# Editing a minibinder against a nematode Cu-Zn superoxide dismutase

The starting design was a helical minibinder of 82 residues, lying across strands and loops of a nematode Cu-Zn superoxide dismutase. All structures and changes in binding described here were computed, and none was measured in an experiment.

Target sequence: MTIARNGQIIADAVIQPIKKSGVTGYVKFMQNKENAPTIITGQIRGLSPGKHAFHIHEHGDLSRDCLAAGPPYNPINETHGGPLNRMRHVSNLGNVFANVNGIATIYITAPLIQLRGPISVIGRTIVVHMNSDDLGLGTTEAQATSQLTGNAGQRIGCGVIKRRFGYRNMPH

Starting binder sequence: MTAVERFYEEAEKDPKKILKILYDFEKKHLGFSEEEIEEISREVSKLDEETQRSIIEQLFNVFSNSPKIKKKLLKHLEENLQ

The binder's fourth helix supplied much of the interface. Its Glu57 formed a salt bridge with target Lys51, its Gln58, Asn61 and Asn65 hydrogen-bonded to the target backbone, and its Leu59 and Val62 covered target Leu93 and Ile108 to Ala110. The third helix lay against target Ile39 and Tyr107, while binder Leu30, Phe63 and Ile69 gathered around target Pro111. This design was the current lead at the outset.

## Step 1: E50I and N65H

E50I with N65H gave a predicted loss, and neither edit was kept. Binder Glu50 had rested against target Phe97, a contact that isoleucine failed to hold. Binder His65 preserved the hydrogen bonds to the backbone of target His89 and Asn92 and added packing against His89 and Val90. The missing Phe97 contact may have outweighed that addition, although either edit could have been responsible.

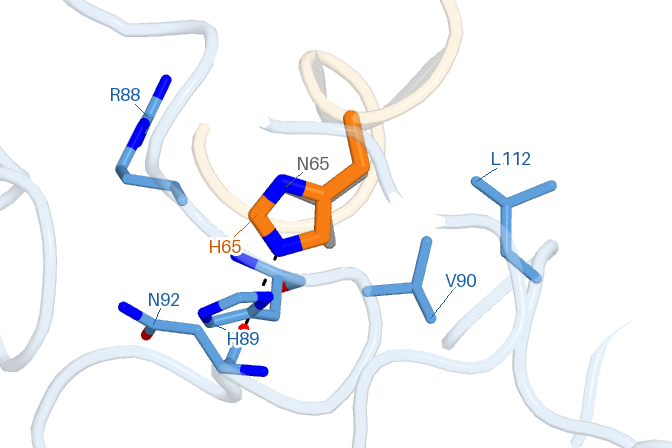
N65H with the old binder laid onto the new pose, showing the old side chain in gray, the new in orange, and target residues including His89, Val90 and Asn92 in blue. Here and below, any dashes link polar atoms that lie close in one sampled model; the discussion ignores those that don't recur across predictions.

## Step 2: V62W and S66M

V62W and S66M were predicted to impair binding greatly and were dropped. Binder Trp62 retained valine's partners, target Leu93 and Ala110, and also reached Val90 and Pro111 to Ile113. Binder Met66, like serine, touched target Leu112. However, binder Asn61 lost its hydrogen bonds to target Asn92, suggesting that the added bulk disturbed the seating of the helix.

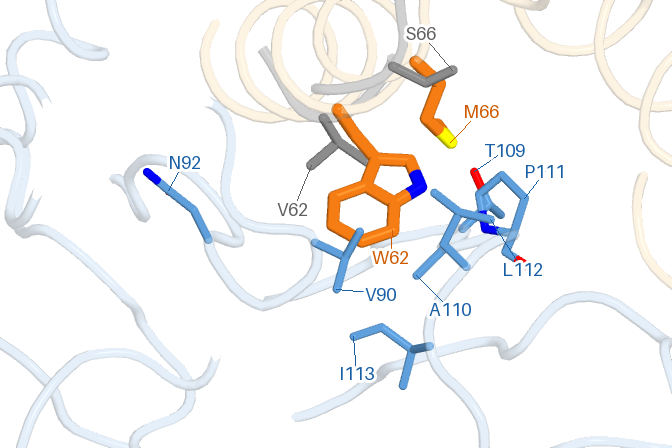
V62W and S66M beside target Val90, Ala110, Pro111 and Leu112.

## Step 3: F63H and P67G

F63H with P67G brought a predicted gain, and this variant became the current lead. Binder His63 lay against target Pro111 as phenylalanine had, while binder position 67 had no lasting contact before or after. Elsewhere, binder Leu47 shifted from target Thr105 to Tyr107, binder Ile55 met the same tyrosine, and binder Asn61 reached target Leu135. A smaller ring or a more flexible start to the fifth helix may have let the binder settle, but the edits were not tested separately.

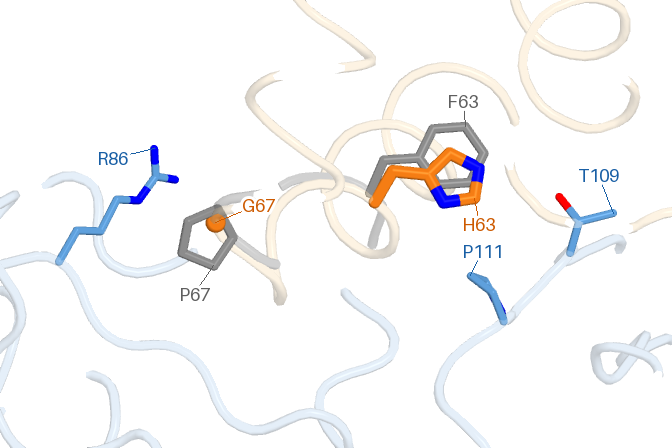
F63H and P67G with target Arg86, Thr109 and Pro111.

## Step 4: V44L and E50D

V44L and E50D produced a large predicted loss, leaving the current lead in place. Binder Leu44 still met target Tyr107, but the shorter binder Asp50 no longer held target Phe97. As in step 1, a loss coincided with leaving that aromatic ring, though leucine's different shape could also have contributed.

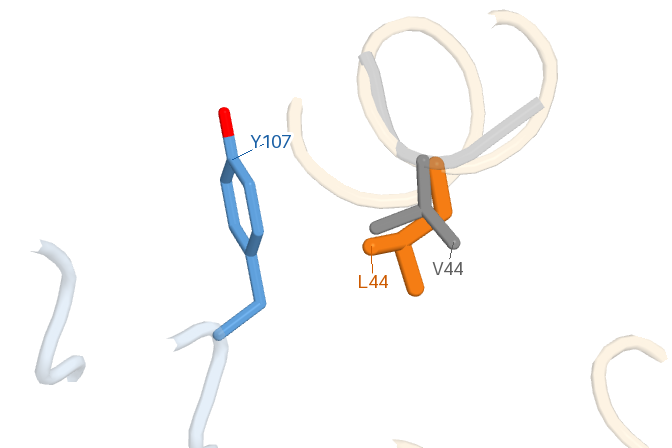
V44L next to target Tyr107.

## Step 5: L47N and Q58W

L47N with Q58W was predicted to impair binding severely and was discarded. The variant could not be placed reliably on the target, so its contacts were unknown. In the current lead, binder Leu47 touched target Tyr107, and binder Gln58 hydrogen-bonded to the backbone of target Leu93 and Asn95. Tryptophan may have been too bulky so near that backbone, or asparagine too polar for the tyrosine ring.

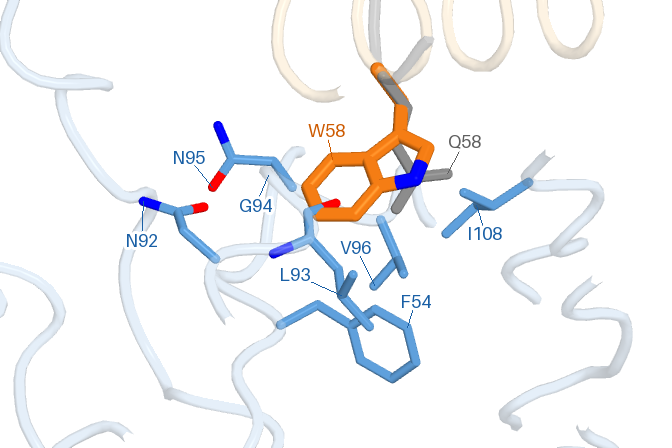
Q58W laid onto the earlier design's pose, among target Phe54, Leu93, Asn95 and Ile108.

## Step 6: G31N and E36T

For G31N and E36T the result was a predicted loss, and both were set aside. Binder position 31 only grazed the target near Pro37 in either form. Binder Thr36 stayed against target Ile39 but lacked glutamate's hydrogen bond to target Asn32. Threonine was probably too short to serve both partners.

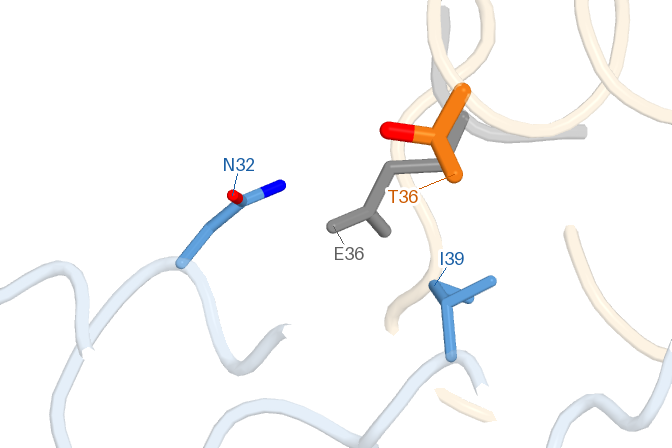
E36T with target Asn32 and Ile39.

## Step 7: E57M and Q58T

E57M and Q58T left predicted binding essentially unchanged and were not adopted. Binder Met57 gave up the salt bridge to target Lys51. Binder Thr58 lost the backbone hydrogen bond to target Leu93, while keeping the one to Asn95 and the contact with Ile108. Unless the edits offset each other, the lost polar interactions contributed little, as is common where water competes for the same groups.

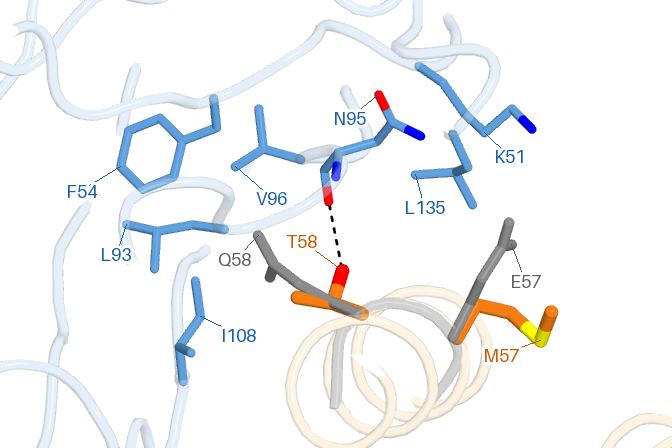
E57M and Q58T near target Lys51, Leu93, Asn95 and Ile108.

## Step 8: F32S and L47V

F32S with L47V led to a large predicted loss, so the current lead stood. The ring of binder Phe32 had spanned target Pro37, Ile39, Thr109 and Pro111, whereas serine only brushed Pro37 and Thr109. Binder Val47 also fell out of contact with target Tyr107. Both edits removed nonpolar surface from the interface, which was the likely cost.

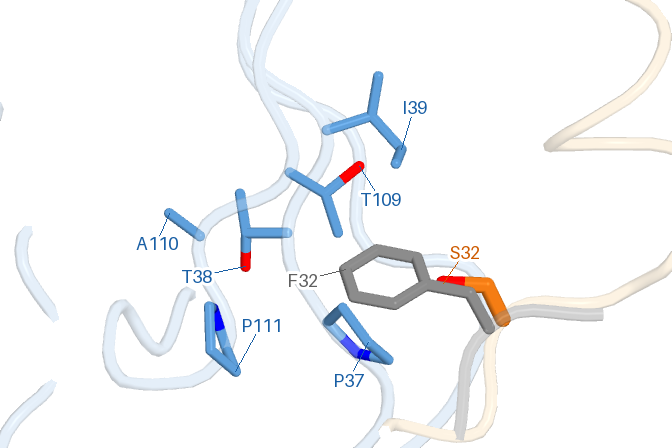
F32S facing target Pro37, Ile39, Thr109 and Pro111.

## Step 9: E36L and L47F

The pair E36L and L47F was predicted to impair binding sharply and was rejected. No dependable model of the complex emerged to explain why. Leucine could not have reproduced the side-chain hydrogen bond from binder Glu36 to target Asn32, and phenylalanine may have crowded the place where binder Leu47 met target Tyr107.

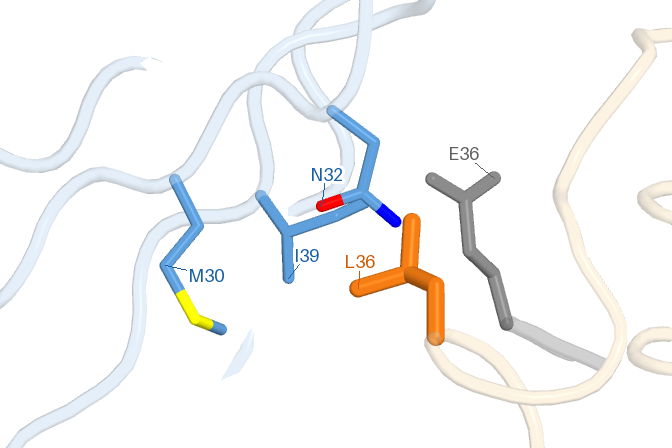
E36L alongside target Met30, Asn32 and Ile39.

## Step 10: F32L and Q58M

With F32L and Q58M, predicted binding held about level, and the current lead was retained. Binder Leu32 covered target Pro37 and Thr109 but released Ile39 and Pro111. Binder Met58 exchanged glutamine's backbone hydrogen bonds for packing against target Phe54, Asn95 and Val96, and still touched Ile108. Nonpolar contact apparently could stand in for those bonds, although a gain at one position might have hidden a loss at the other.

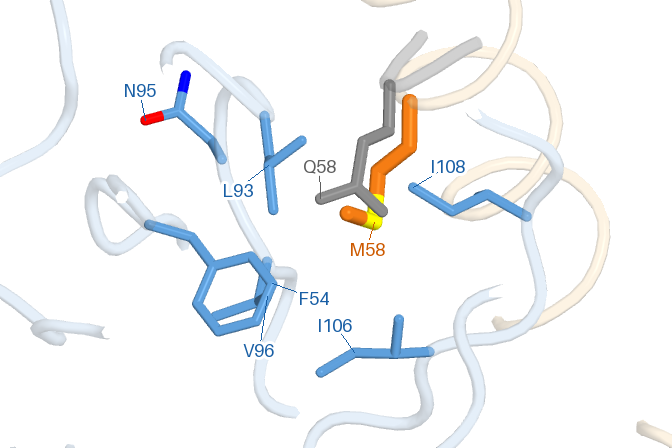
Q58M among target Phe54, Asn95, Val96 and Ile108.

## Step 11: L30S and K70R

L30S and K70R came out as a predicted loss and went no further. Binder Leu30 had pressed against target Pro111, while serine merely skimmed target Pro37. Neither lysine nor arginine at binder position 70 engaged the target consistently. The lost hydrophobic contact with the proline ring was therefore the more plausible cause.

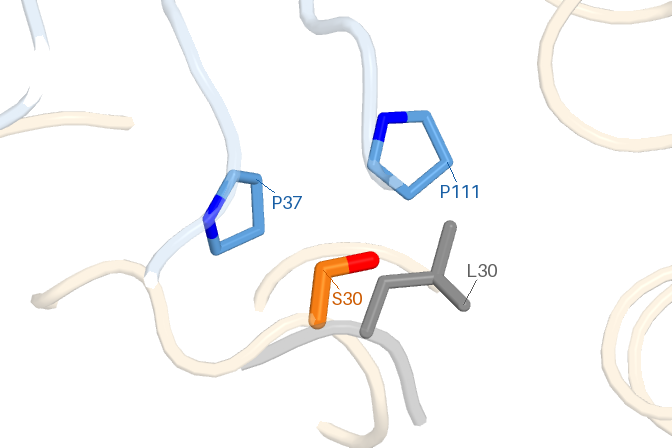
L30S with target Pro37 and Pro111.

## Step 12: I37V and V44I

Together, I37V and V44I were predicted to impair binding, and the current lead stayed. Shortening binder Ile37 removed a faint contact with target Thr109, while binder Ile44 remained against target Tyr107. These small differences did not readily explain the result. As in step 4, however, enlarging binder Val44 accompanied a loss.

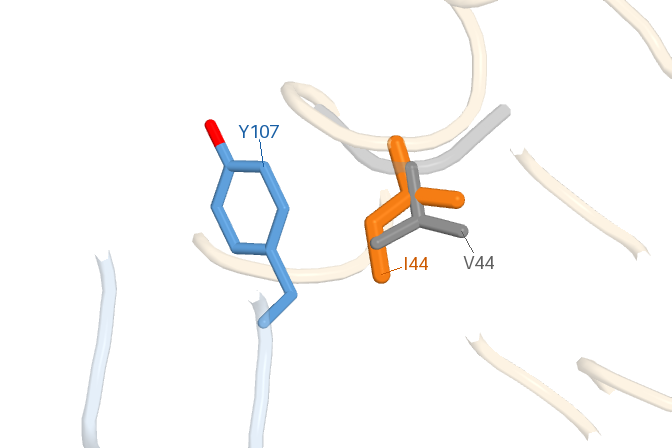
V44I beside target Tyr107.

## Step 13: L30R and S66K

L30R with S66K gave a heavy predicted loss and was abandoned. The variant's position on the target was too uncertain to read contacts from. Previously, binder Leu30 had covered target Pro111, and binder Ser66 had lightly touched target Leu112. Long, positively charged side chains were probably a poor match for this nonpolar patch, since burying a charge means stripping away its water.

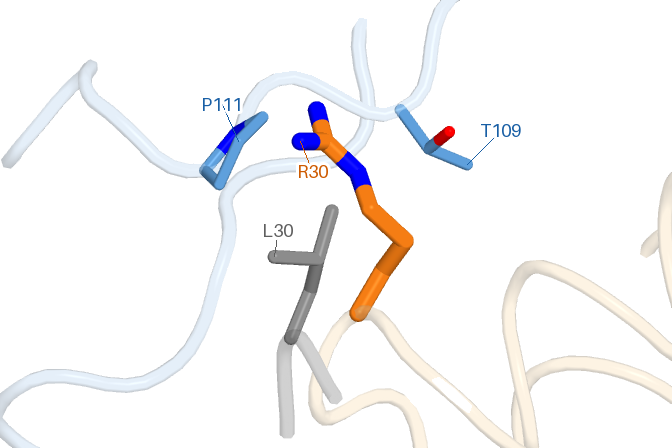
L30R near target Thr109 and Pro111.

## Step 14: Y8F and N61V

Y8F and N61V were predicted to improve binding, and both joined F63H and P67G in the current lead. Binder Asn61 had hydrogen-bonded to target Arg88 and touched Leu135, whereas valine sat against target Gly94. Glycine leaves its backbone accessible, which may suit a compact nonpolar neighbour. Binder Phe8 made a glancing contact with target Leu137 that tyrosine had lacked, and binder Leu47 and Ser66 regained packing against target Thr105 and Leu112, respectively. Valine was the more directly involved, but neither edit was tested alone.

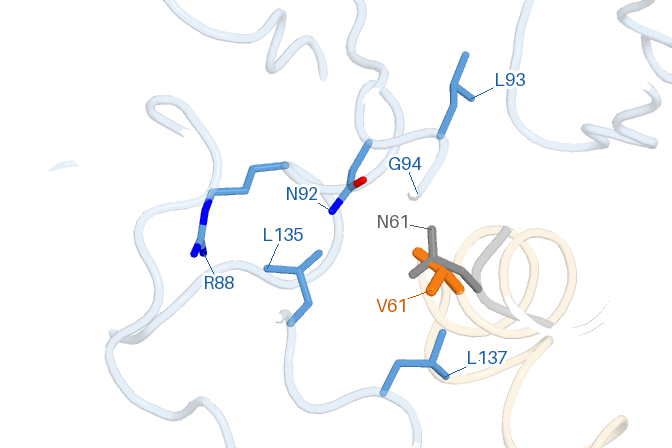
N61V with target Arg88, Asn92, Gly94 and Leu135.

## Step 15: I55R and N65R

Introducing I55R and N65R caused a large predicted loss, and neither was carried forward. Binder Arg55 met target Tyr107 more fully than isoleucine had and hydrogen-bonded to its backbone. Binder Arg65 still touched target Asn92 but lost asparagine's hydrogen bonds to the backbone of target His89 and Asn92. Binder Leu30 and Phe32 also left target Pro111, and binder Leu59 left target Ile108, suggesting that accommodating the arginines loosened the hydrophobic interface.

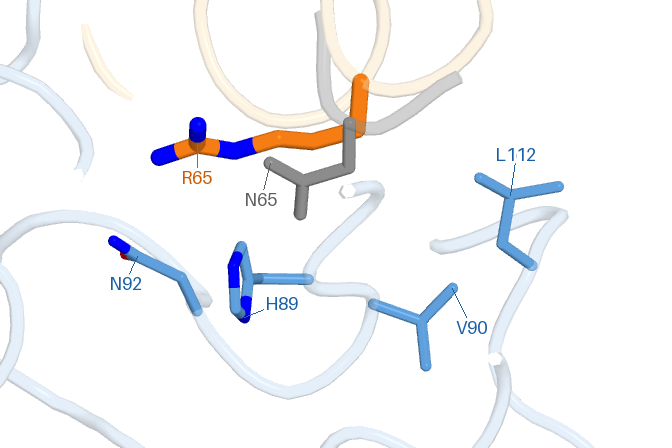
N65R beside target His89, Val90, Asn92 and Leu112.

## Step 16: E5Q and I69A

E5Q with I69A was predicted to impair binding substantially and was not kept. Binder Gln5 just reached target Thr139, whereas glutamate had made no persistent contact. Binder Ile69 had lain across target Pro111 and Leu112, and alanine held neither. Uncovering that patch seemed the likelier cause, and new hydrogen bonds from the fourth helix to target Asn95 and Phe97 did not compensate.

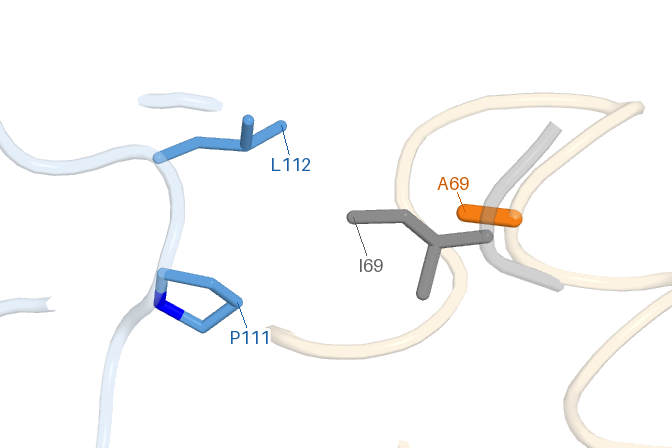
I69A with target Pro111 and Leu112.

## The final design

The best design overall came from step 14. It carried Y8F, N61V, F63H and P67G, was predicted to bind better than the start, and had a confidently modelled interface.

Final binder sequence: MTAVERFFEEAEKDPKKILKILYDFEKKHLGFSEEEIEEISREVSKLDEETQRSIIEQLFVVHSNSGKIKKKLLKHLEENLQ

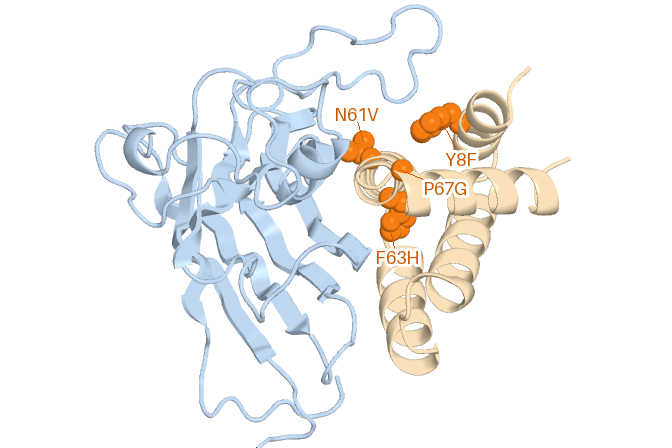
The whole final complex, with the target in pale blue, the binder in pale orange, and side chains that differ from the start as orange spheres.

## What this target wants from a binder

The predictions favored nonpolar cover over target Pro37, Pro111 and Leu112, supplied by binder Leu30, Phe32 and Ile69. Leucine was tolerated at binder position 32, but variants with serine, alanine or arginine in this group fared worse. Nearby, binder His63 was favored together with Gly67.

Along the binder's fourth helix, the predictions favored compact side chains: Val61, introduced with Phe8, against target Gly94, Val62 against target Leu93 and Ala110, and Asn65 bonding to the target backbone. Binder position 58 accepted glutamine, threonine or methionine, all touching target Ile108, and the salt bridge from binder Glu57 appeared dispensable. Elsewhere, the preferred designs kept binder Glu36 and Glu50, long enough to reach target Asn32 and Phe97, and the aliphatic binder Val44 and Leu47 beside target Tyr107.

The predictions argued against tryptophan at binder positions 58 and 62, positive charges at 30, 55, 65 and 66, and enlarging Val44. Because every edit came paired with another, these preferences for individual positions remain inferences.